# Side-chain replacements in a minibinder against tRNA-Val4

Our target was tRNA-Val4, with this sequence: MKYTYEFFQGPFNLLMIKLPENISLVGEFLENDIQNSDGVFWLSRINKVLSDEIDSLKLCGNSCDLEIRNDFTNITHRYIEDENISCNIETDELKNLILVWVKEIEKHKK

We started from this 78-residue minibinder: MSRKQIIDLAIVVINNVAPVERMPPKKAIKRIKVGKKLIKRLEKLIEREEDEEIKKEGEELLKEVEEYLEEIEKKVKQ

Predicted starting complex, target first:
Amino acid sequence: MKYTYEFFQGPFNLLMIKLPENISLVGEFLENDIQNSDGVFWLSRINKVLSDEIDSLKLCGNSCDLEIRNDFTNITHRYIEDENISCNIETDELKNLILVWVKEIEKHKK
Amino acid sequence: MSRKQIIDLAIVVINNVAPVERMPPKKAIKRIKVGKKLIKRLEKLIEREEDEEIKKEGEELLKEVEEYLEEIEKKVKQ
């Protein structure tokens, strides 16, 4: 796994994740758009692109818009109006981060 | 479904402002402004809710989120 991460507890007992600055928007996506069983939806769509079943997908979450391609995914935050409104991450690394997030959120909810 | 939508939007508000204590004041103020816009969306979502129990839960959650945003805004404007 290419990117380091650290989980921590946020306000209202919400799970939060610290990521390298250049992909901090992935943390925003995870925190806002993947709660409880949302991971199955996102992983299913990502896997279709990674397996070339679909060339690309554009998906909207609660706070982020994703353009998923086989090699890279662009994540754009709908509400942030500063220089960090979008980032690109390797799609396979995004999948890896979603997998660790889903495991941790399940433990956090217990 | 509608309960999930309300909770998800409340989480978006919370997460939008939670990092402001670690931000430069100018950036933090922008985040708080966005948070206030999102609160308006949350209010509208709750107003449209037809299930009275979900509506009550949403109003209680909204109050807590509003109080959190006010607390954070006070800290940033010190």

Nothing was measured in a lab: the structures were predicted, and each effect was judged from a model's assessment of the interface.

## Round 1: Y68L

We began on the binder's third helix, where Y68 rested against the target's P11 and F12. With leucine in its place, computed binding went down sharply.

The model could no longer place the binder with confidence, so there were no new contacts to read. Proline and phenylalanine both pair well with aromatic rings, and leucine probably could not stand in for that broad, flat face.

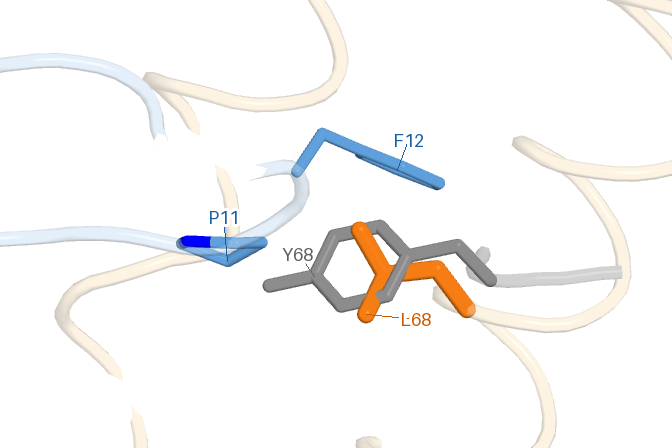
Y68L is shown beside target P11 and F12, with the old side chain in gray, the new one in orange and target residues in blue. Each close-up shows one of several predicted models, with close polar atoms joined by dashes; a bond that most other predictions lack is treated as absent in the text.

## Round 2: N15Y

On the binder's first helix, N15 made hydrogen bonds to target N32 and the backbone of target E31. Replacing it with tyrosine was predicted to be damaging.

The tyrosine lay against target L14, M16 and E31 and hydrogen-bonded to the backbone of target L15. But notice what happened nearby: binder D8 lost target N62, and binder V12 lost target S63 and Y79. The bulky ring may have made room for itself by shifting the helix.

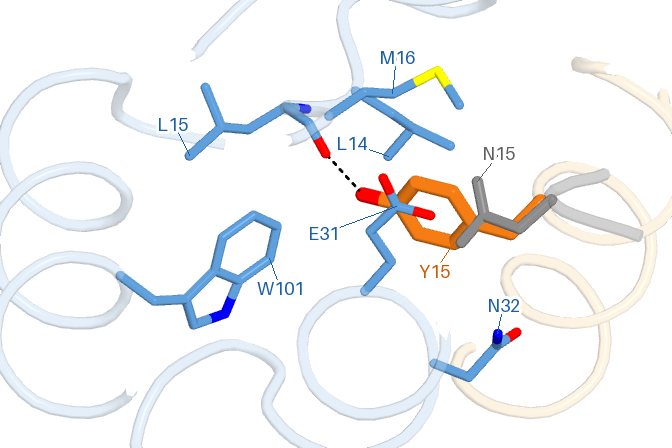
N15Y is shown among target L14, L15, M16, E31, N32 and W101.

## Round 3: K4L

Near the start of that helix, binder K4 formed a salt bridge with target D38. The version with leucine there was expected to be a weaker binder.

Leucine only grazed target N36, and some added packing between binder N15 and target N32 did not compensate. The likely cost was the loss of a positive charge beside an acidic residue.

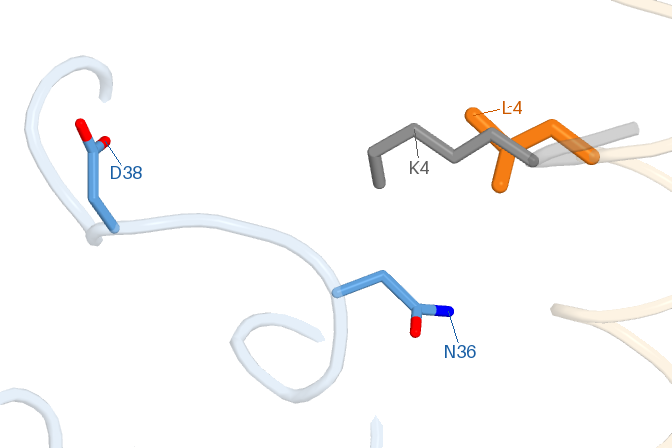
K4L appears with target N36 and D38.

## Round 4: R41I

On the second helix, binder R41 both leaned on target Y79 and hydrogen-bonded to it. Isoleucine left computed binding about where it was, and the starting design remained the current lead.

I41 had no lasting contact with the target, while binder A18 picked up target M16. Either the arginine's contacts were worth little, or the gain elsewhere offset them.

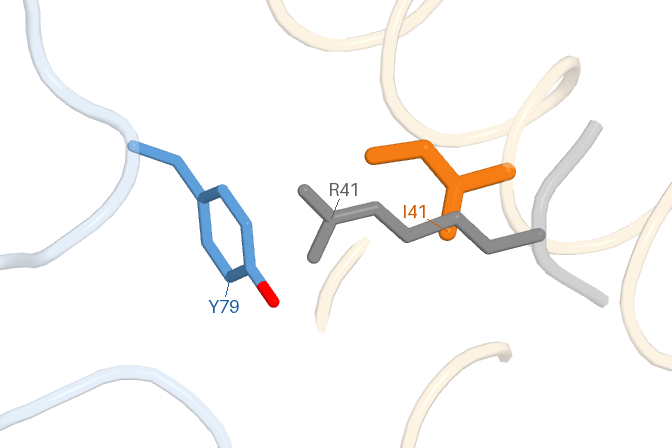
R41I is drawn with target Y79.

## Round 5: D8T

Binder D8, on the first helix, sat against N62 in a target loop. When it became threonine, computed binding went down.

Threonine still touched the same asparagine, so the contacts alone did not explain the drop. Perhaps the negative charge mattered, or perhaps threonine, which branches close to the backbone, suited this stretch of helix less well.

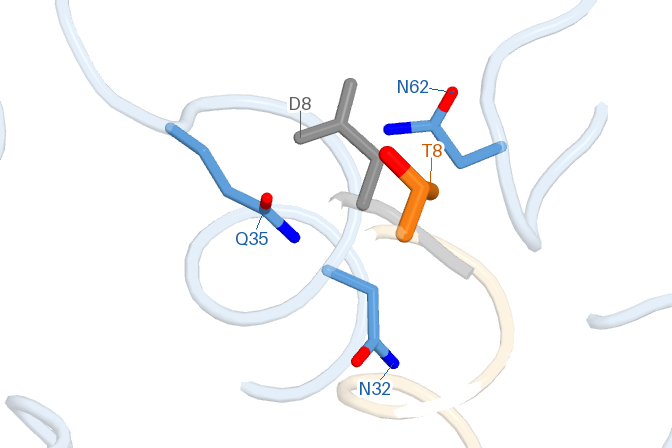
D8T is shown near target N32, Q35 and N62.

## Round 6: R31Q

From the second helix, binder R31 made a salt bridge to target E28 and lay against target I80. A glutamine replacement was predicted to be damaging.

Q31 merely brushed target Y79, I80 and E81, and the salt bridge was gone. Arginine offers a positive charge at the end of a long chain, and the shorter, neutral glutamine presumably lacked both the attraction and the reach.

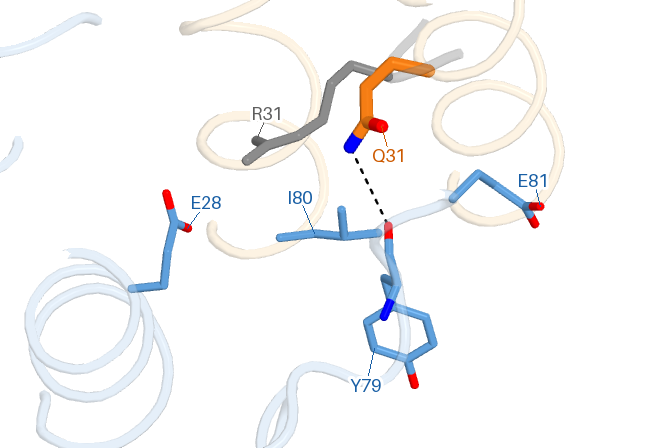
R31Q appears alongside target E28, Y79, I80 and E81.

## Round 7: I11S

Back on the first helix, binder I11 nestled against target L14 and Q35. Serine at this position gave what was expected to be a far weaker binder.

No reliable arrangement of the complex emerged. A reasonable reading is that isoleucine covered a nonpolar surface around target L14, which a small, polar serine could not do.

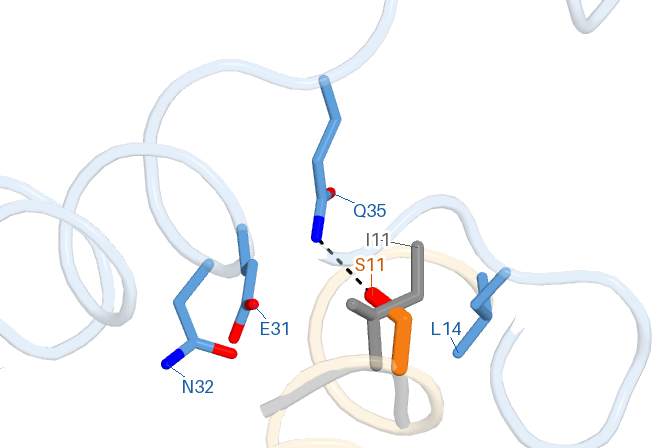
I11S is drawn with target L14, E31, N32 and Q35.

## Round 8: Y68V

This round returned to binder Y68, the third-helix partner of target P11 and F12, and put valine there. Computed binding fell steeply.

Once again, the binder's placement was too uncertain to interpret. Leucine and valine had now fared alike, suggesting that a greasy side chain was not enough and that tyrosine's size or ring mattered. The starting design was still the current lead.

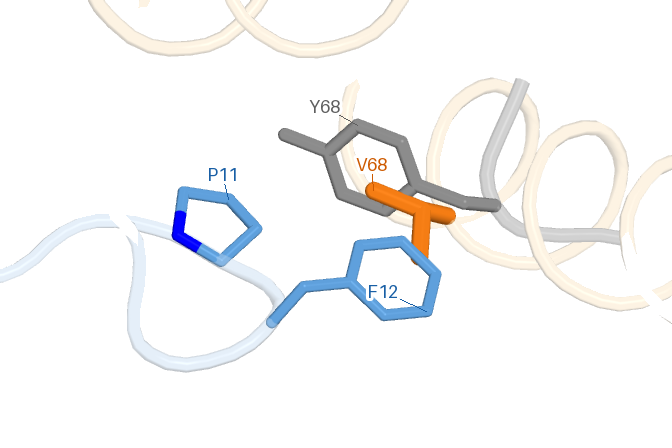
Y68V is shown next to target P11 and F12.

## Round 9: P19L

Binder P19, late in the first helix, had no consistent partner on the target. Replacing it with leucine was predicted to be advantageous, and this design became the current lead.

L19 settled against target E28, and binder A18 gained target M16. Leucine may have helped by adding surface, by relieving the strain that proline puts on a helix, or both. There were losses too: binder K4's salt bridge to target D38 disappeared, and target Y79 lost its packing with binder V12 and its hydrogen bond with binder R41. Apparently those contacts were dispensable in this setting.

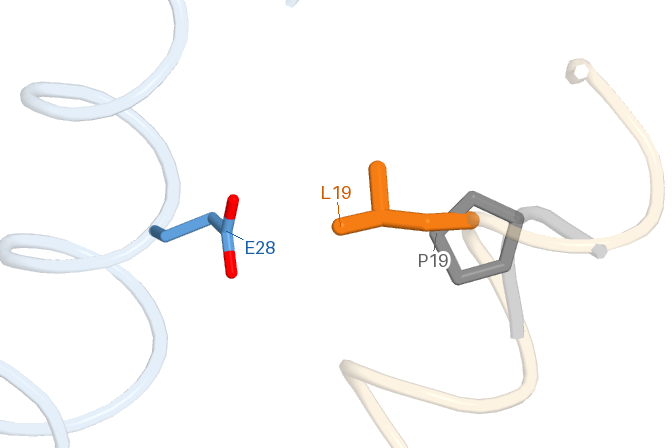
P19L appears with target E28.

## Round 10: N15V

With P19L carried forward, valine replaced binder N15, which still hydrogen-bonded to target N32 and the backbone of target E31. Computed binding went up by a large margin, and the design with both replacements became the current lead.

V15 packed against those same residues without the hydrogen bonds. Why might that help? A polar group must shed water to enter an interface, and its hydrogen bonds do not always repay the cost. A compact, nonpolar valine probably filled the space more cheaply, without the disturbance seen with the much larger tyrosine.

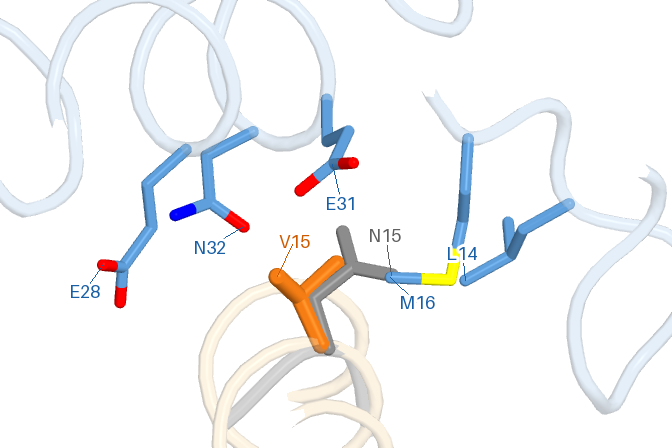
N15V is shown among target L14, M16, E28, E31 and N32.

## Round 11: V12I

One helical turn earlier, binder V12 touched target N32, N62 and S63. Isoleucine was predicted to be tolerated, with no clear gain, so the current lead kept its valine.

I12 held those contacts and also reached target Y79. The site seemed to have room for an extra carbon but little use for it.

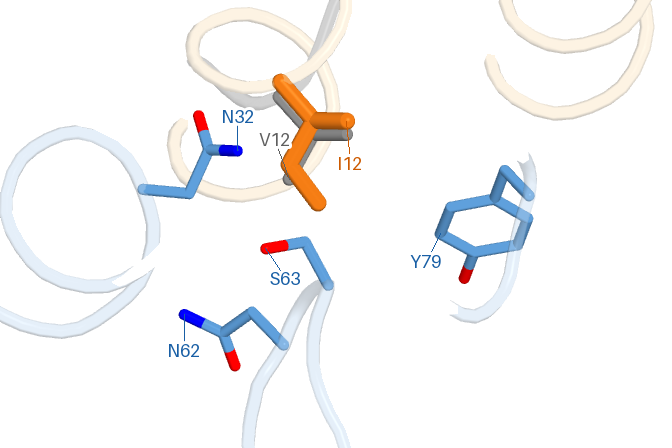
V12I is drawn with target N32, N62, S63 and Y79.

## Round 12: I29L

Binder I29, on the second helix, made no persistent contact with the target. Changing it to leucine left computed binding essentially level, and the replacement was not kept.

Leucine found no target partner either. Exchanging similar side chains away from the interface probably changed little.

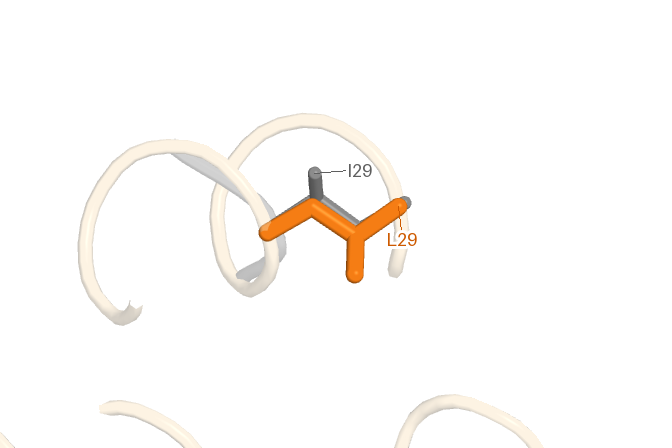
I29L is shown with no target residue close enough to draw.

## Round 13: V65I

On the third helix, binder V65 only skimmed target F12. The isoleucine version was expected to be neither a stronger nor a weaker binder, and the current lead stood.

I65 made fuller contact with target F12, and binder L61 joined in. Binder I14, E64 and Y68 already touched that ring, so further cover may have had little to add.

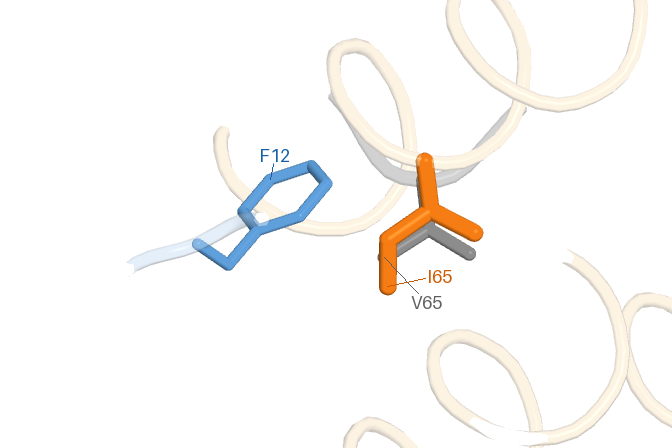
V65I appears beside target F12.

## Round 14: I39L

Binder I39 was another second-helix residue without a regular target contact. Leucine there was predicted to be tolerated but brought no advantage, and it was not carried forward.

L39 also stayed clear of the target, and it presumably served the binder's own fold about as well.

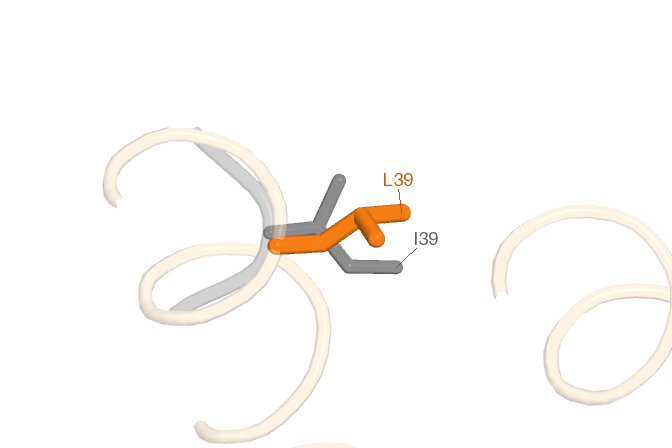
I39L is shown without target residues, as none lay near enough.

## Round 15: M1G

Binder M1 sat in a loop at the very start of the chain, with no stable hold on the target. With glycine there, computed binding hardly moved, and the current lead was unchanged.

Glycine likewise made no steady contact. Chain ends are often mobile, which may be why losing the whole side chain mattered so little.

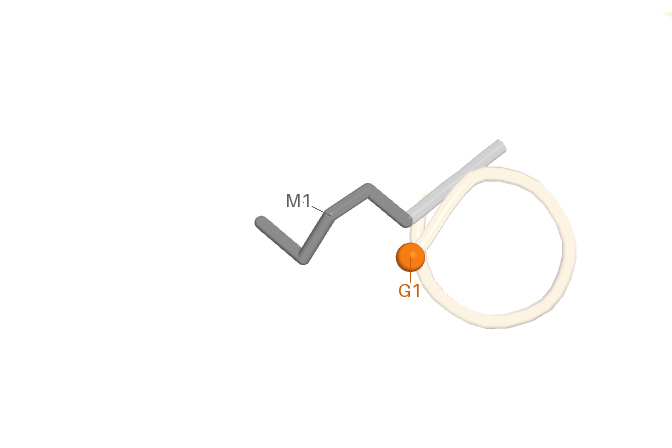
M1G appears with no target residue in drawing range.

## Round 16: R41E

In the current lead, binder R41 still rested on target Y79, though without its hydrogen bond. Reversing its charge with glutamate was predicted to be neutral, and arginine stayed.

E41 kept no steady contact with the target. Since isoleucine had also given up that contact without penalty, this position probably contributed little.

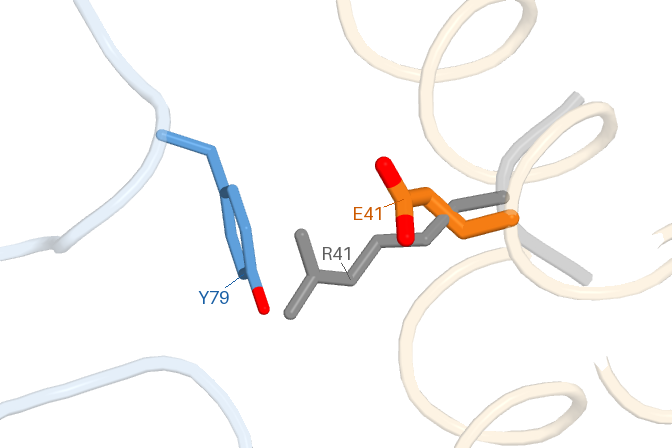
R41E is drawn with target Y79.

## Round 17: D8Y

Binder D8, still lying against target N62, was replaced with tyrosine. The result was expected to be a much weaker binder, and it was not kept.

Y8 retained the contact with target N62, but binder I11 lost target Q35, so the ring may have nudged the helix out of place. Bulk would not explain the earlier drop with threonine, however. Together, the replacements hinted that aspartate's particular shape or charge suited this spot.

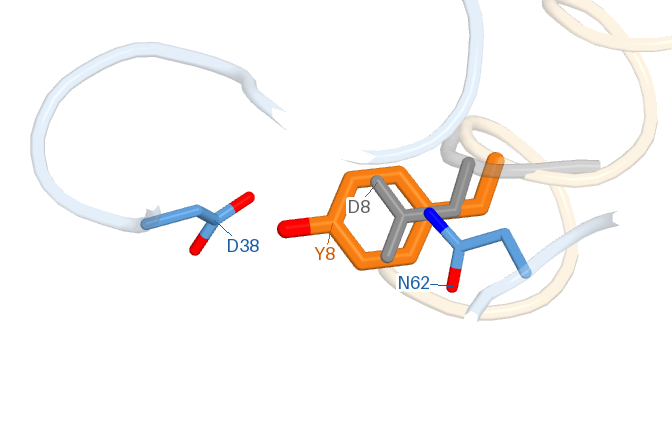
D8Y is shown near target D38 and N62.

## The design with P19L and N15V

The best design overall was the one from round 10, which carried P19L and N15V and was expected to be a far stronger binder than the start. Its interface was predicted with confidence.

Its sequence was: MSRKQIIDLAIVVIVNVALVERMPPKKAIKRIKVGKKLIKRLEKLIEREEDEEIKKEGEELLKEVEEYLEEIEKKVKQ

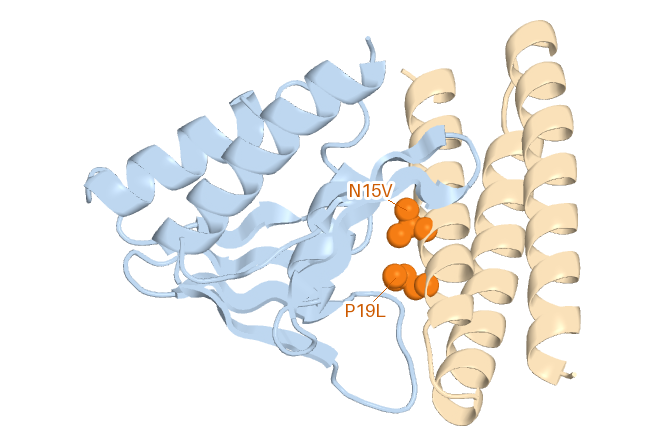
The whole final complex is shown with the target in pale blue, the binder in pale orange, and the side chains changed by N15V and P19L as orange spheres.

So what did this target want from a binder? The predictions favored a largely nonpolar face on the binder's first helix. Binder I11 and I14 covered target L14, V12 met target N32, N62 and S63, and A18 lay against target P11 and M16, although I14 and A18 were never varied. The gains came from a compact valine at binder position 15, against target E31 and N32, and a leucine at 19, against target E28. Even polar target residues offered surfaces to pack against.

Around that face, the predictions favored tyrosine at binder position 68 for target P11 and F12, a long, positive arginine at 31 for target E28 and I80, and aspartate at 8 beside target N62. Lysine at binder position 4 was preferred to leucine in the starting design, though its salt bridge later vanished. Binder positions 1, 29, 39 and 41 were indifferent to the replacements tried, and slightly larger side chains at 12 and 65 added contacts without raising computed binding.

As for what to avoid in the binder, the predictions argued against trading the ring at 68 for a smaller aliphatic side chain, making 11 small and polar, removing the charge at 8 or 31, and putting a bulky ring at 8 or 15.